# Mutations in a minibinder directed at a Desulfovibrio SRPBCC domain-containing protein

Target sequence: MSGLFSHIMERTITVEATPWTLWKVLTEFSGYGSWNALYPEAEGAPRVGADIDAFVRLVSDKPMRTTLRVLAAEHSKELVWMARYALPGFLDMTHCFIIAPVDRYGSRFTHGIRVSGILTPLYAKALRNVAEPNLERMTQSLKARAEARR

Starting design, a 67-residue minibinder: MSRRKARRYARVMRKHYSPDRTEEEVAEIIRYAFRRGPDAGLRGLFVFAPPDSPAYRELRRVARLPD

In silico complex, binder last:
């Protein structure tokens, strides 16, 4: 699962909101500043090939500007984006989001970040201490915000 | 990159990001990265060090040292 050159963080929750509602909260990037601890700011479009101009709290609680390239965007089902912090294979971050219906009124939400590359071992402790808590906070805040809209 | 300069970078990286690794381990990773891609290795060390941070100032100090 984890290796020297890879760090993976993943969360799965059940949300009492439809996949459509979850998608709207996830993709209203202008609203991130009010709820998203991992990405306090974001601007762009949830469209394959688009770049999202964002700030991320990945290895420090001070947000760092990051360009996220959208790799997959299927409304109410899947969103994937990545950032490359040097040459390919040096320090790459990918965030995958999967939404699935559970029943008529609920959803299962899974998302995870994979950080990989030859420089990953230099940042593994910081990722555990900064990115993982912020991913957890993002997860719970997304749930709360989506459920408030139901 | 010389072993001495790699150890200087390693001290900074250990302080801010990898305190649970030895100086030797971190220096080896840094030397390996610089052999694969010197410019990318340098960019990778600075990627999470904004200009107003202690990490940035400390890394800049090491970068000015001769190889």
């Amino acid at each position: 699962m984890s290796g020297l050159f890879s760090h993976i963080m993943e969360r799965t929750i059940t949300v009492e909101a439809t996949p459509w509602t979850l998608w709207k909260v996830l993709t209203e990037f202008s609203g991130y500043g009010s709820w998203n601890a991992l990405y306090p700011e974001a601007e762009g479009a949830p469209r394959v090939g688009a770049d999202i101009d964002a700030f991320v709290r990945l290895v420090s609680d001070k947000p760092m500007r990051t360009t996220l390239r959208v790799l997959a965007a299927e409304h109410s089902k899947e969103l994937v984006w990545m950032a490359r912090y040097a040459l390919p294979g040096f320090l790459d971050m990918t965030h995958c989001f999967i939404i699935a219906p559970v029943d008529r009124y609920g959803s299962r939400f899974t998302h995870g970040i994979r950080v990989s590359g030859i420089l990953t071992p230099l940042y593994a402790k910081a990722l555990r201490n900064v990115a993982e808590p912020n991913l957890e906070r993002m997860t719970q805040s997304l749930k709360a915000r989506a459920e408030a809209r139901r | 990159m010389s072993r001495r300069k790699a150890r200087r970078y390693a001290r900074v990286m250990r302080k801010h990001y990898s305190p649970d690794r030895t100086e030797e381990e971190v220096a080896e990773i840094i030397r390996y990265a610089f052999r694969r891609g010197p410019d990318a290795g340098l960019r990778g060390l600075f990627v999470f060090a904004p200009p107003d941070s202690p990490a940035y100032r400390e890394l800049r100090r090491v970068a000015r040292l001769p190889d």

The site on the target was largely hydrophobic, comprising helical residues L119, P121, L122 and Y123, loop residues including L58, V59, Y85, L87, F90, L91 and I118, and M64 on a strand. K62, K125 and R128 added positive charge.

All structures and binding changes reported here were computational predictions, not observations. Each mutant was made from, and compared with, the current lead, initially the starting design.

## Y17R and S18Y

The predicted affinity of the Y17R/S18Y mutant came out far behind the lead's. Binder Y17, in helix 1, had rested against target Y123, and loop residue S18 against target L122. No reliable pose emerged. Charge or bulk may have disturbed this hydrophobic patch, but the two effects could not be separated.

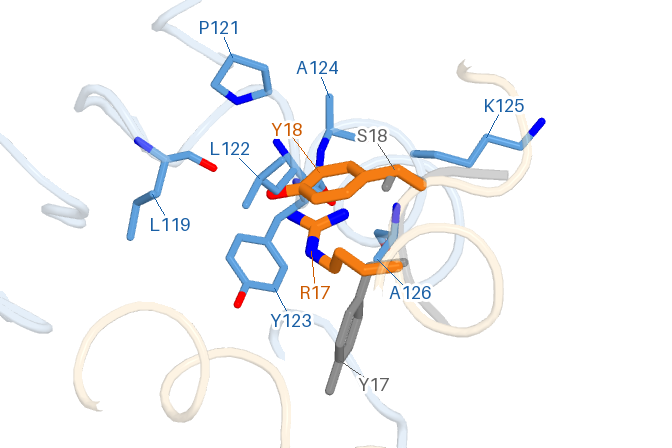
Y17R and S18Y overlaid on the lead's pose near target L122 and Y123, with old side chains gray, new ones orange and target residues blue. Here and below, any dashes link polar atoms that lie close in one sampled model; a bond that most other predictions lack is treated as absent in the text.

## F48I

Carrying F48I, the binder was predicted to be much weaker. Loop residue F48 had nestled among target L58, V59, M64, Y85, L91 and Y123. Isoleucine kept only V59, M64 and L91, and the hydrogen bond from binder G44's backbone to target Y123 disappeared. The smaller, branched side chain probably underfilled the pocket.

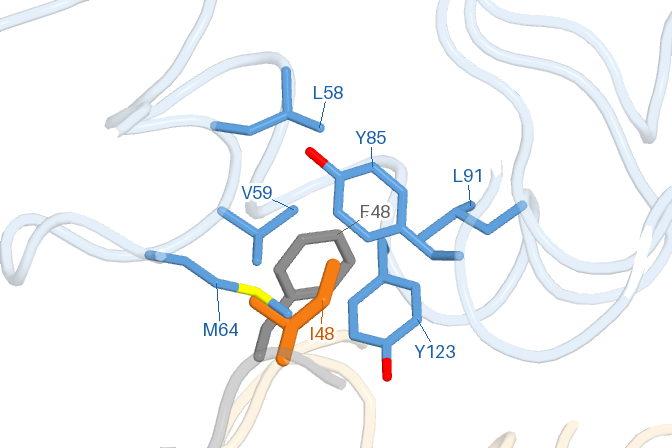
F48I among target L58, V59, M64, Y85, L91 and Y123.

## F48R

F48R yielded a binder expected to grip the target far less firmly. Its placement was uncertain, but burying a charge in the phenyl ring's hydrophobic pocket would plausibly be costly.

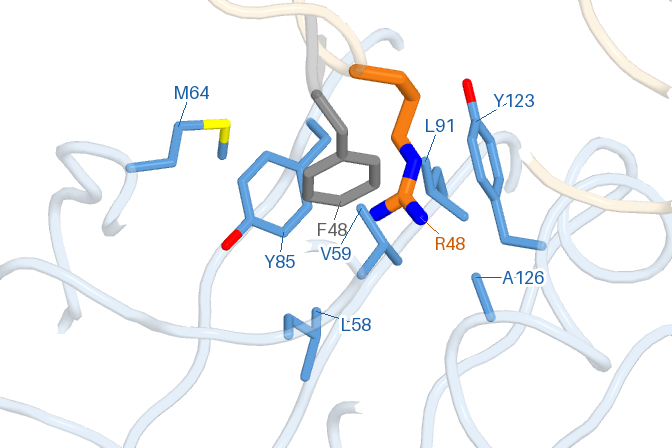
F48R overlaid on the lead's pose near target V59, M64, Y85 and Y123.

## A33Y

The predicted consequence of A33Y was greatly weakened binding. In helix 2, A33 had only grazed target F90, I118 and L119. The mutant could not be positioned reliably, perhaps because the gap was too narrow for a ring.

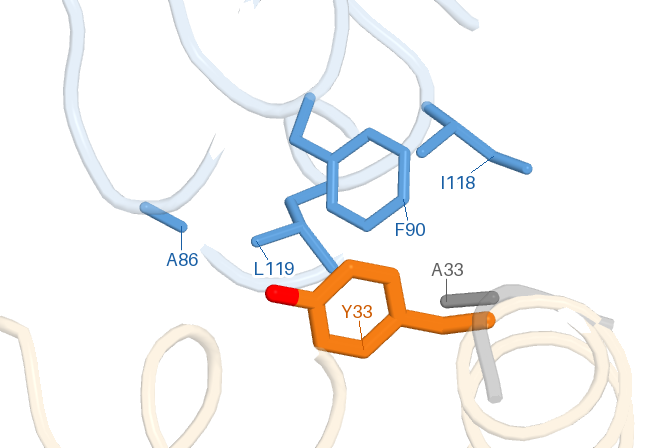
A33Y beside target F90, I118 and L119.

## I29Q

With I29Q introduced, computed affinity fell sharply. I29, in helix 2, had lain against target P121 and L122. No dependable complex was obtained; a polar amide presumably suited this nonpolar surface poorly.

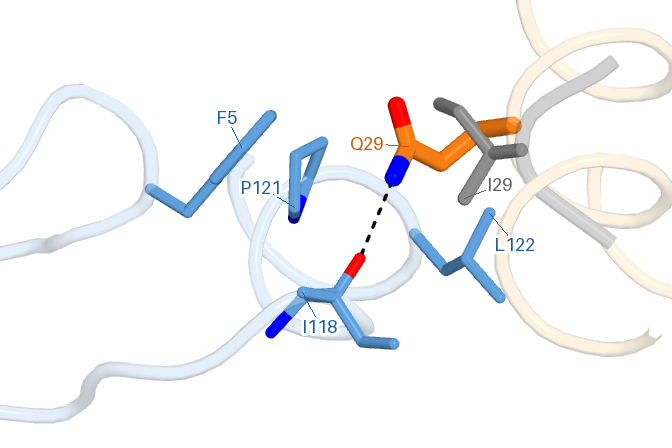
I29Q near target I118, P121 and L122.

## G37Y

The G37Y mutant, modelled with the target, appeared to bind much more weakly. Loop residue G37 had merely brushed target F90. The new pose was unresolved, leaving crowding by the ring as a tentative explanation.

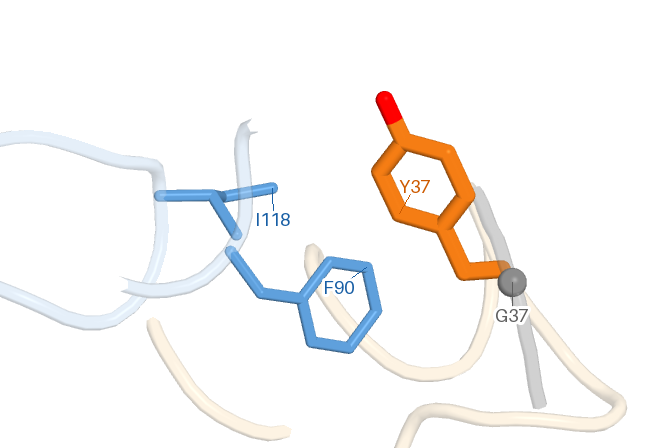
G37Y beside target F90 and I118.

## G37Y and F48W

Predicted affinity for G37Y/F48W trailed the lead's. Y37 met target F90 and I118, while W48 kept the phenylalanine's partners and added target V115 and L127. However, binder R36 left target F90, and G44 lost its hydrogen bond. The decline was smaller than with G37Y alone, so tryptophan could not be blamed by itself.

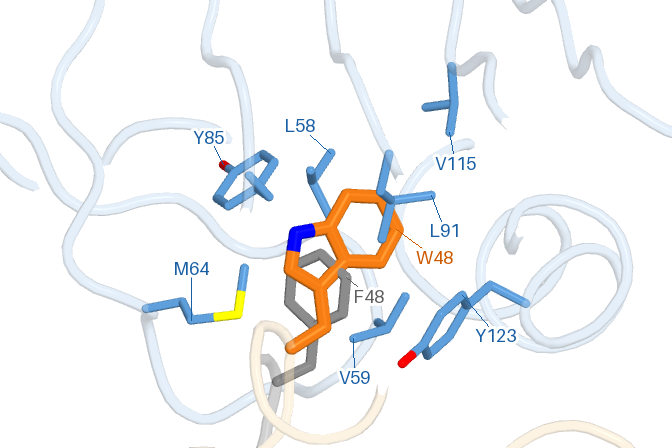
F48W among target L58, V59, M64, Y85, L91, V115 and Y123.

## Y17L and V26P

Carrying Y17L and V26P, the binder was probably far weaker. Y17 had contacted target Y123, and V26, in helix 2, target L122. The model settled on no clear arrangement. Removing the ring, distorting the helix with proline, or both could have been responsible.

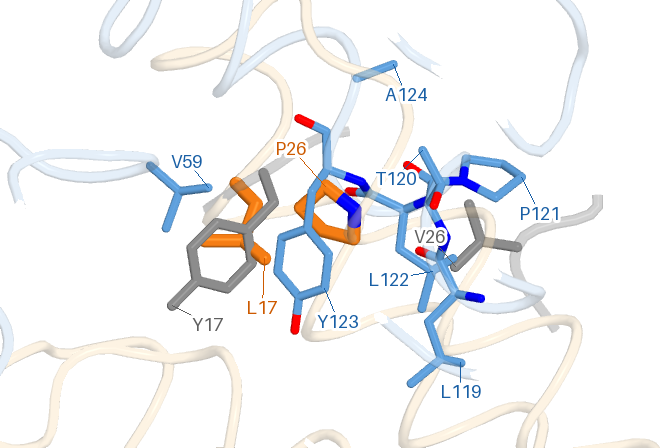
Y17L and V26P overlaid on the lead's pose near target L122 and Y123.

## F48L

F48L yielded a looser predicted grip. Leucine retained target V59, Y85, L91 and Y123 but not L58 or M64, while binder Y17 gained target A126. It fared less poorly than isoleucine, yet apparently also left the pocket partly empty.

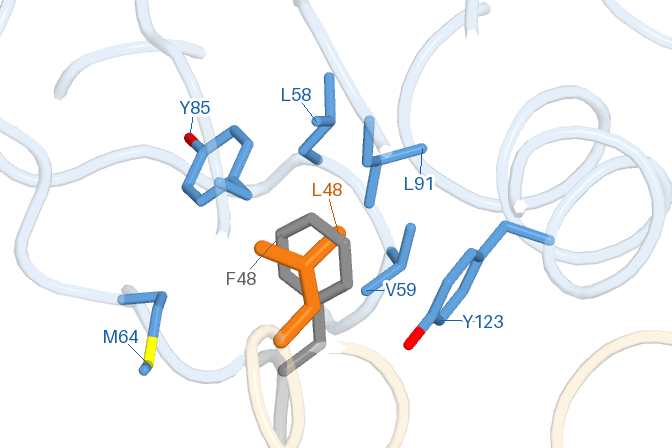
F48L among target L58, V59, M64, Y85, L91 and Y123.

## D20N and F48Y

D20N with F48Y greatly weakened modelled binding. Loop residue D20 had adjoined target K125, and F48 had occupied the hydrophobic pocket. No trustworthy pose resulted. Either losing the negative charge beside lysine or burying a hydroxyl might have contributed.

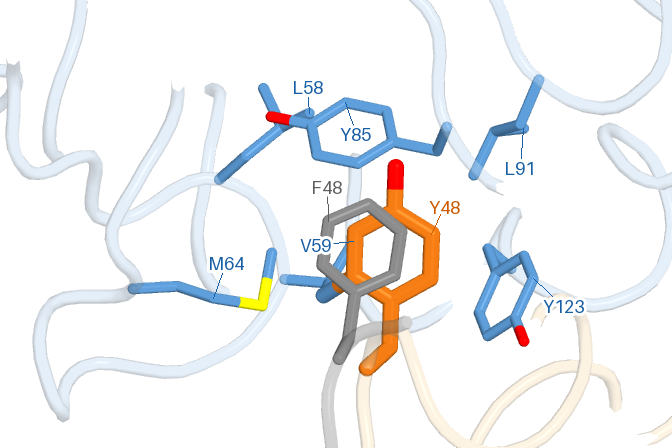
F48Y near target V59, M64, Y85 and Y123.

## S18A

With S18A introduced, predicted affinity rose, and this mutant became the current lead. Alanine kept serine's contact with target L122, and its nonpolar methyl probably suited leucine better. Binder R43 gained a hydrogen bond to the backbone of target A86. Meanwhile, G44's hydrogen bond was lost, A40 left target F90, and F48 left target L58, so the contacts explained the gain only partly.

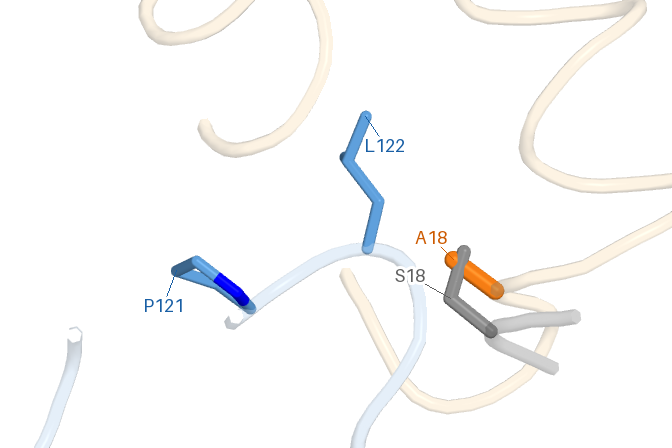
S18A beside target P121 and L122.

## L65Q

The L65Q mutant appeared to bind about as well as the lead in the model, and was not retained. Neither side chain at this loop position made lasting contact with the target, consistent with the neutral result.

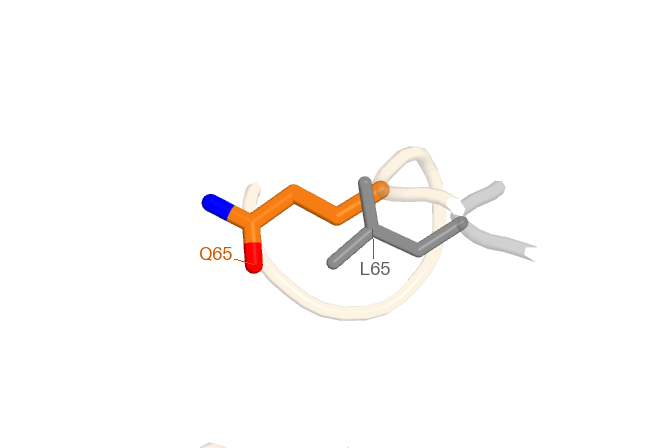
L65Q, with no target residue close enough to be drawn.

## Y17F and G37D

The predicted affinity of Y17F/G37D came out ahead, and both mutations joined S18A in the current lead. F17 stayed against target Y123 without the hydroxyl, while D37 reached target L87 and F90, which glycine had not steadily touched. Binder M13 picked up target L122, and I29 and A33 met target L119, although R43 released target A86 and F48 left target L91. Broader hydrophobic packing may have helped, but neither mutation could be credited alone.

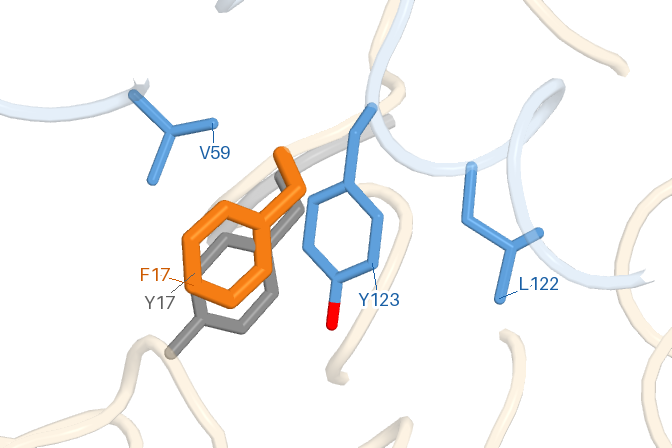
Y17F near target V59, L122 and Y123.

## F48M

Carrying F48M, the binder was expected to be much weaker. Methionine lost target L58 and M64 while gaining L91. Binder P50 met target K62, but I29, A33 and R36 lost target L119, F90 and I118, respectively. A flexible chain seemingly anchored the interface less well than a ring.

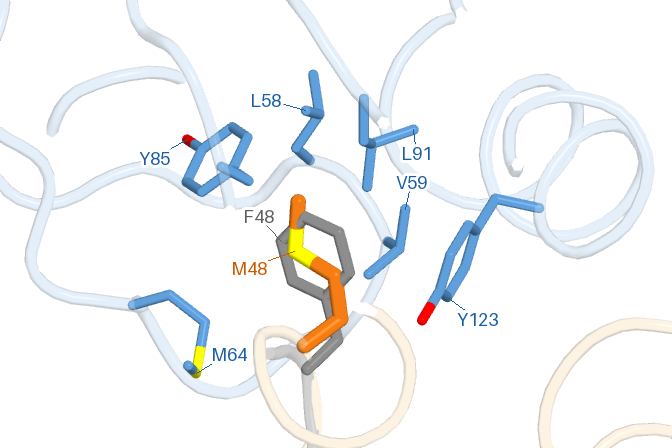
M48, replacing phenylalanine, among target L58, V59, M64, Y85, L91 and Y123.

## V26M

V26M gave a far less firm predicted grip. Methionine still touched target L122, which binder I30 now also reached, and F17 formed a backbone hydrogen bond with target A126. Only R36's contact with target I118 was lost. These changes did not account for so large a decline.

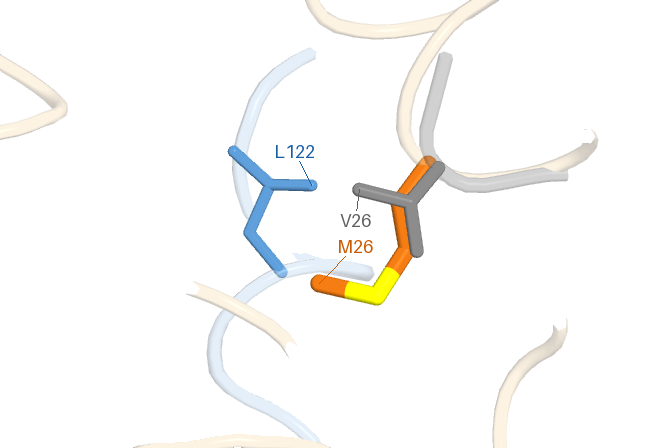
V26M beside target L122.

## Y32E

Y32E strengthened predicted binding and was added to the current lead. In helix 2, glutamate preserved tyrosine's contact with target I118, presumably through its methylene groups. The backbone of binder L45 also gained a hydrogen bond to target Y123. No salt bridge appeared, so the benefit may have been indirect.

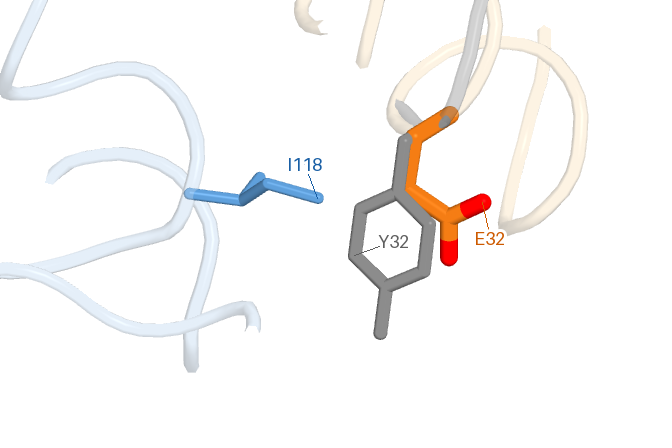
Y32E beside target I118.

## R36E and D37P

With R36E and D37P introduced, computed affinity dropped steeply. R36, ending helix 2, had lain across target F90 and I118, and D37 against target L87 and F90. The mutant's pose remained doubtful. A shorter, oppositely charged side chain, a constrained loop, or both may have disrupted this packing.

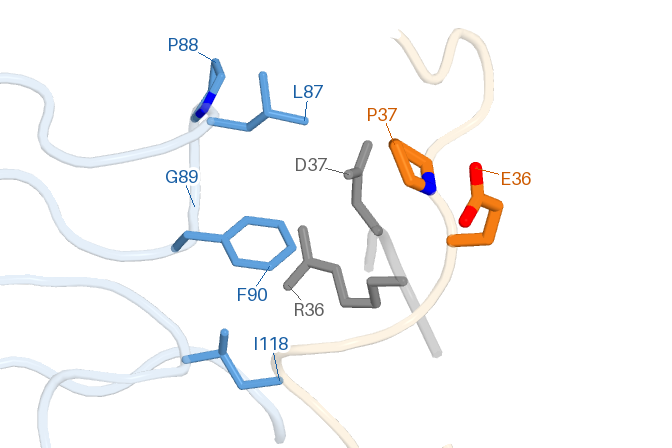
R36E and D37P overlaid on the lead's pose near target L87, F90 and I118.

## E32D

In the modelled complex, the E32D mutant appeared to be a weaker binder. Aspartate scarcely reached target I118, and binder P50 replaced F48 against target M64. Because the charge was unchanged, glutamate's extra length probably mattered.

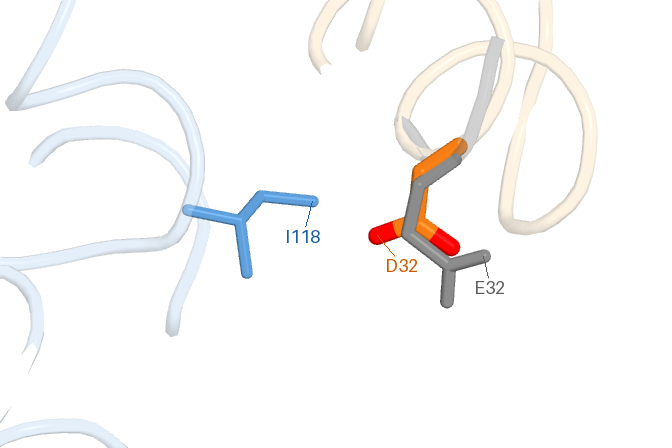
E32D beside target I118.

## R43D

The predicted affinity of R43D fell behind the lead's. In helix 3, R43 had only skimmed target Y85, A86 and L87, and aspartate skimmed just Y85 and A86. Such faint contacts offered little explanation, although the charge reversal may have played a part.

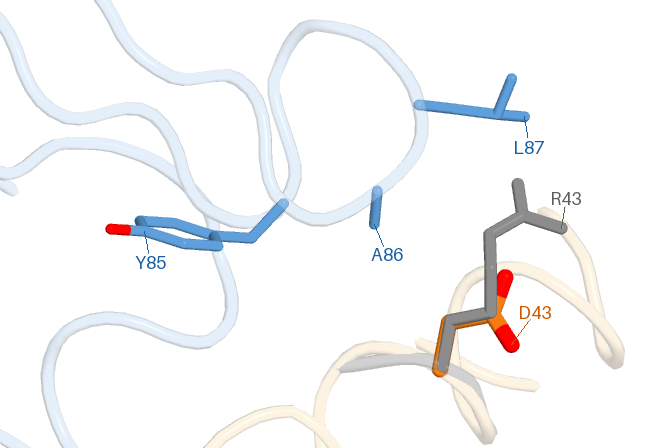
R43D near target Y85, A86 and L87.

## The resulting design

The best design carried Y17F, S18A, Y32E and G37D. It was predicted to bind far better than the starting design, with a confidently modelled interface.

Final sequence: MSRRKARRYARVMRKHFAPDRTEEEVAEIIREAFRRDPDAGLRGLFVFAPPDSPAYRELRRVARLPD

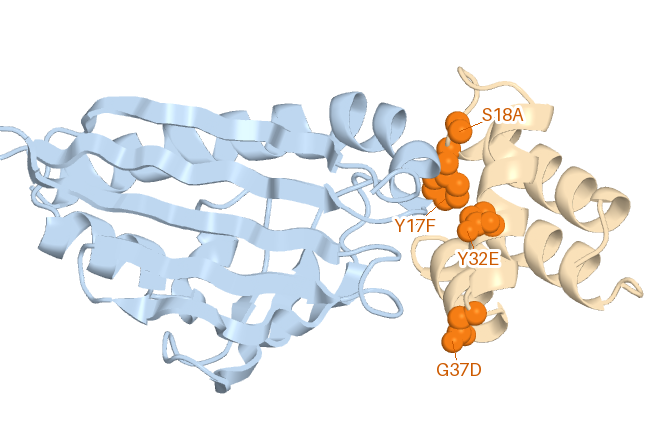
The final complex, with the target pale blue, the binder pale orange and side chains differing from the start as orange spheres.

## What the predictions favored

The predictions favored phenylalanine at binder position 48, against target L58, V59, M64, Y85 and Y123. Aliphatic and charged replacements lost ground, while tryptophan and tyrosine were tried only alongside other mutations.

Around target L119 to Y123, the preferred binder surface was nonpolar and closely fitted: M13, an aromatic ring at 17, small alanines at 18 and 33, compact valine at 26 and isoleucine at 29. Position 32 favored glutamate, long enough to reach target I118, while R36, D37 and A40 covered the patch around target F90.

Polar contacts completed the modelled interface. Binder D20 and D52 formed salt bridges with target R128 and K62, respectively, R21 hydrogen-bonded to the backbone of target P121, and the G44 and L45 backbones to target Y123.

The predictions disfavored tyrosine at 33 or 37, methionine at 26, glutamine at 29 and aspartate at 32 or 43. Both proline-containing mutants also fared poorly, though neither isolated the proline's effect.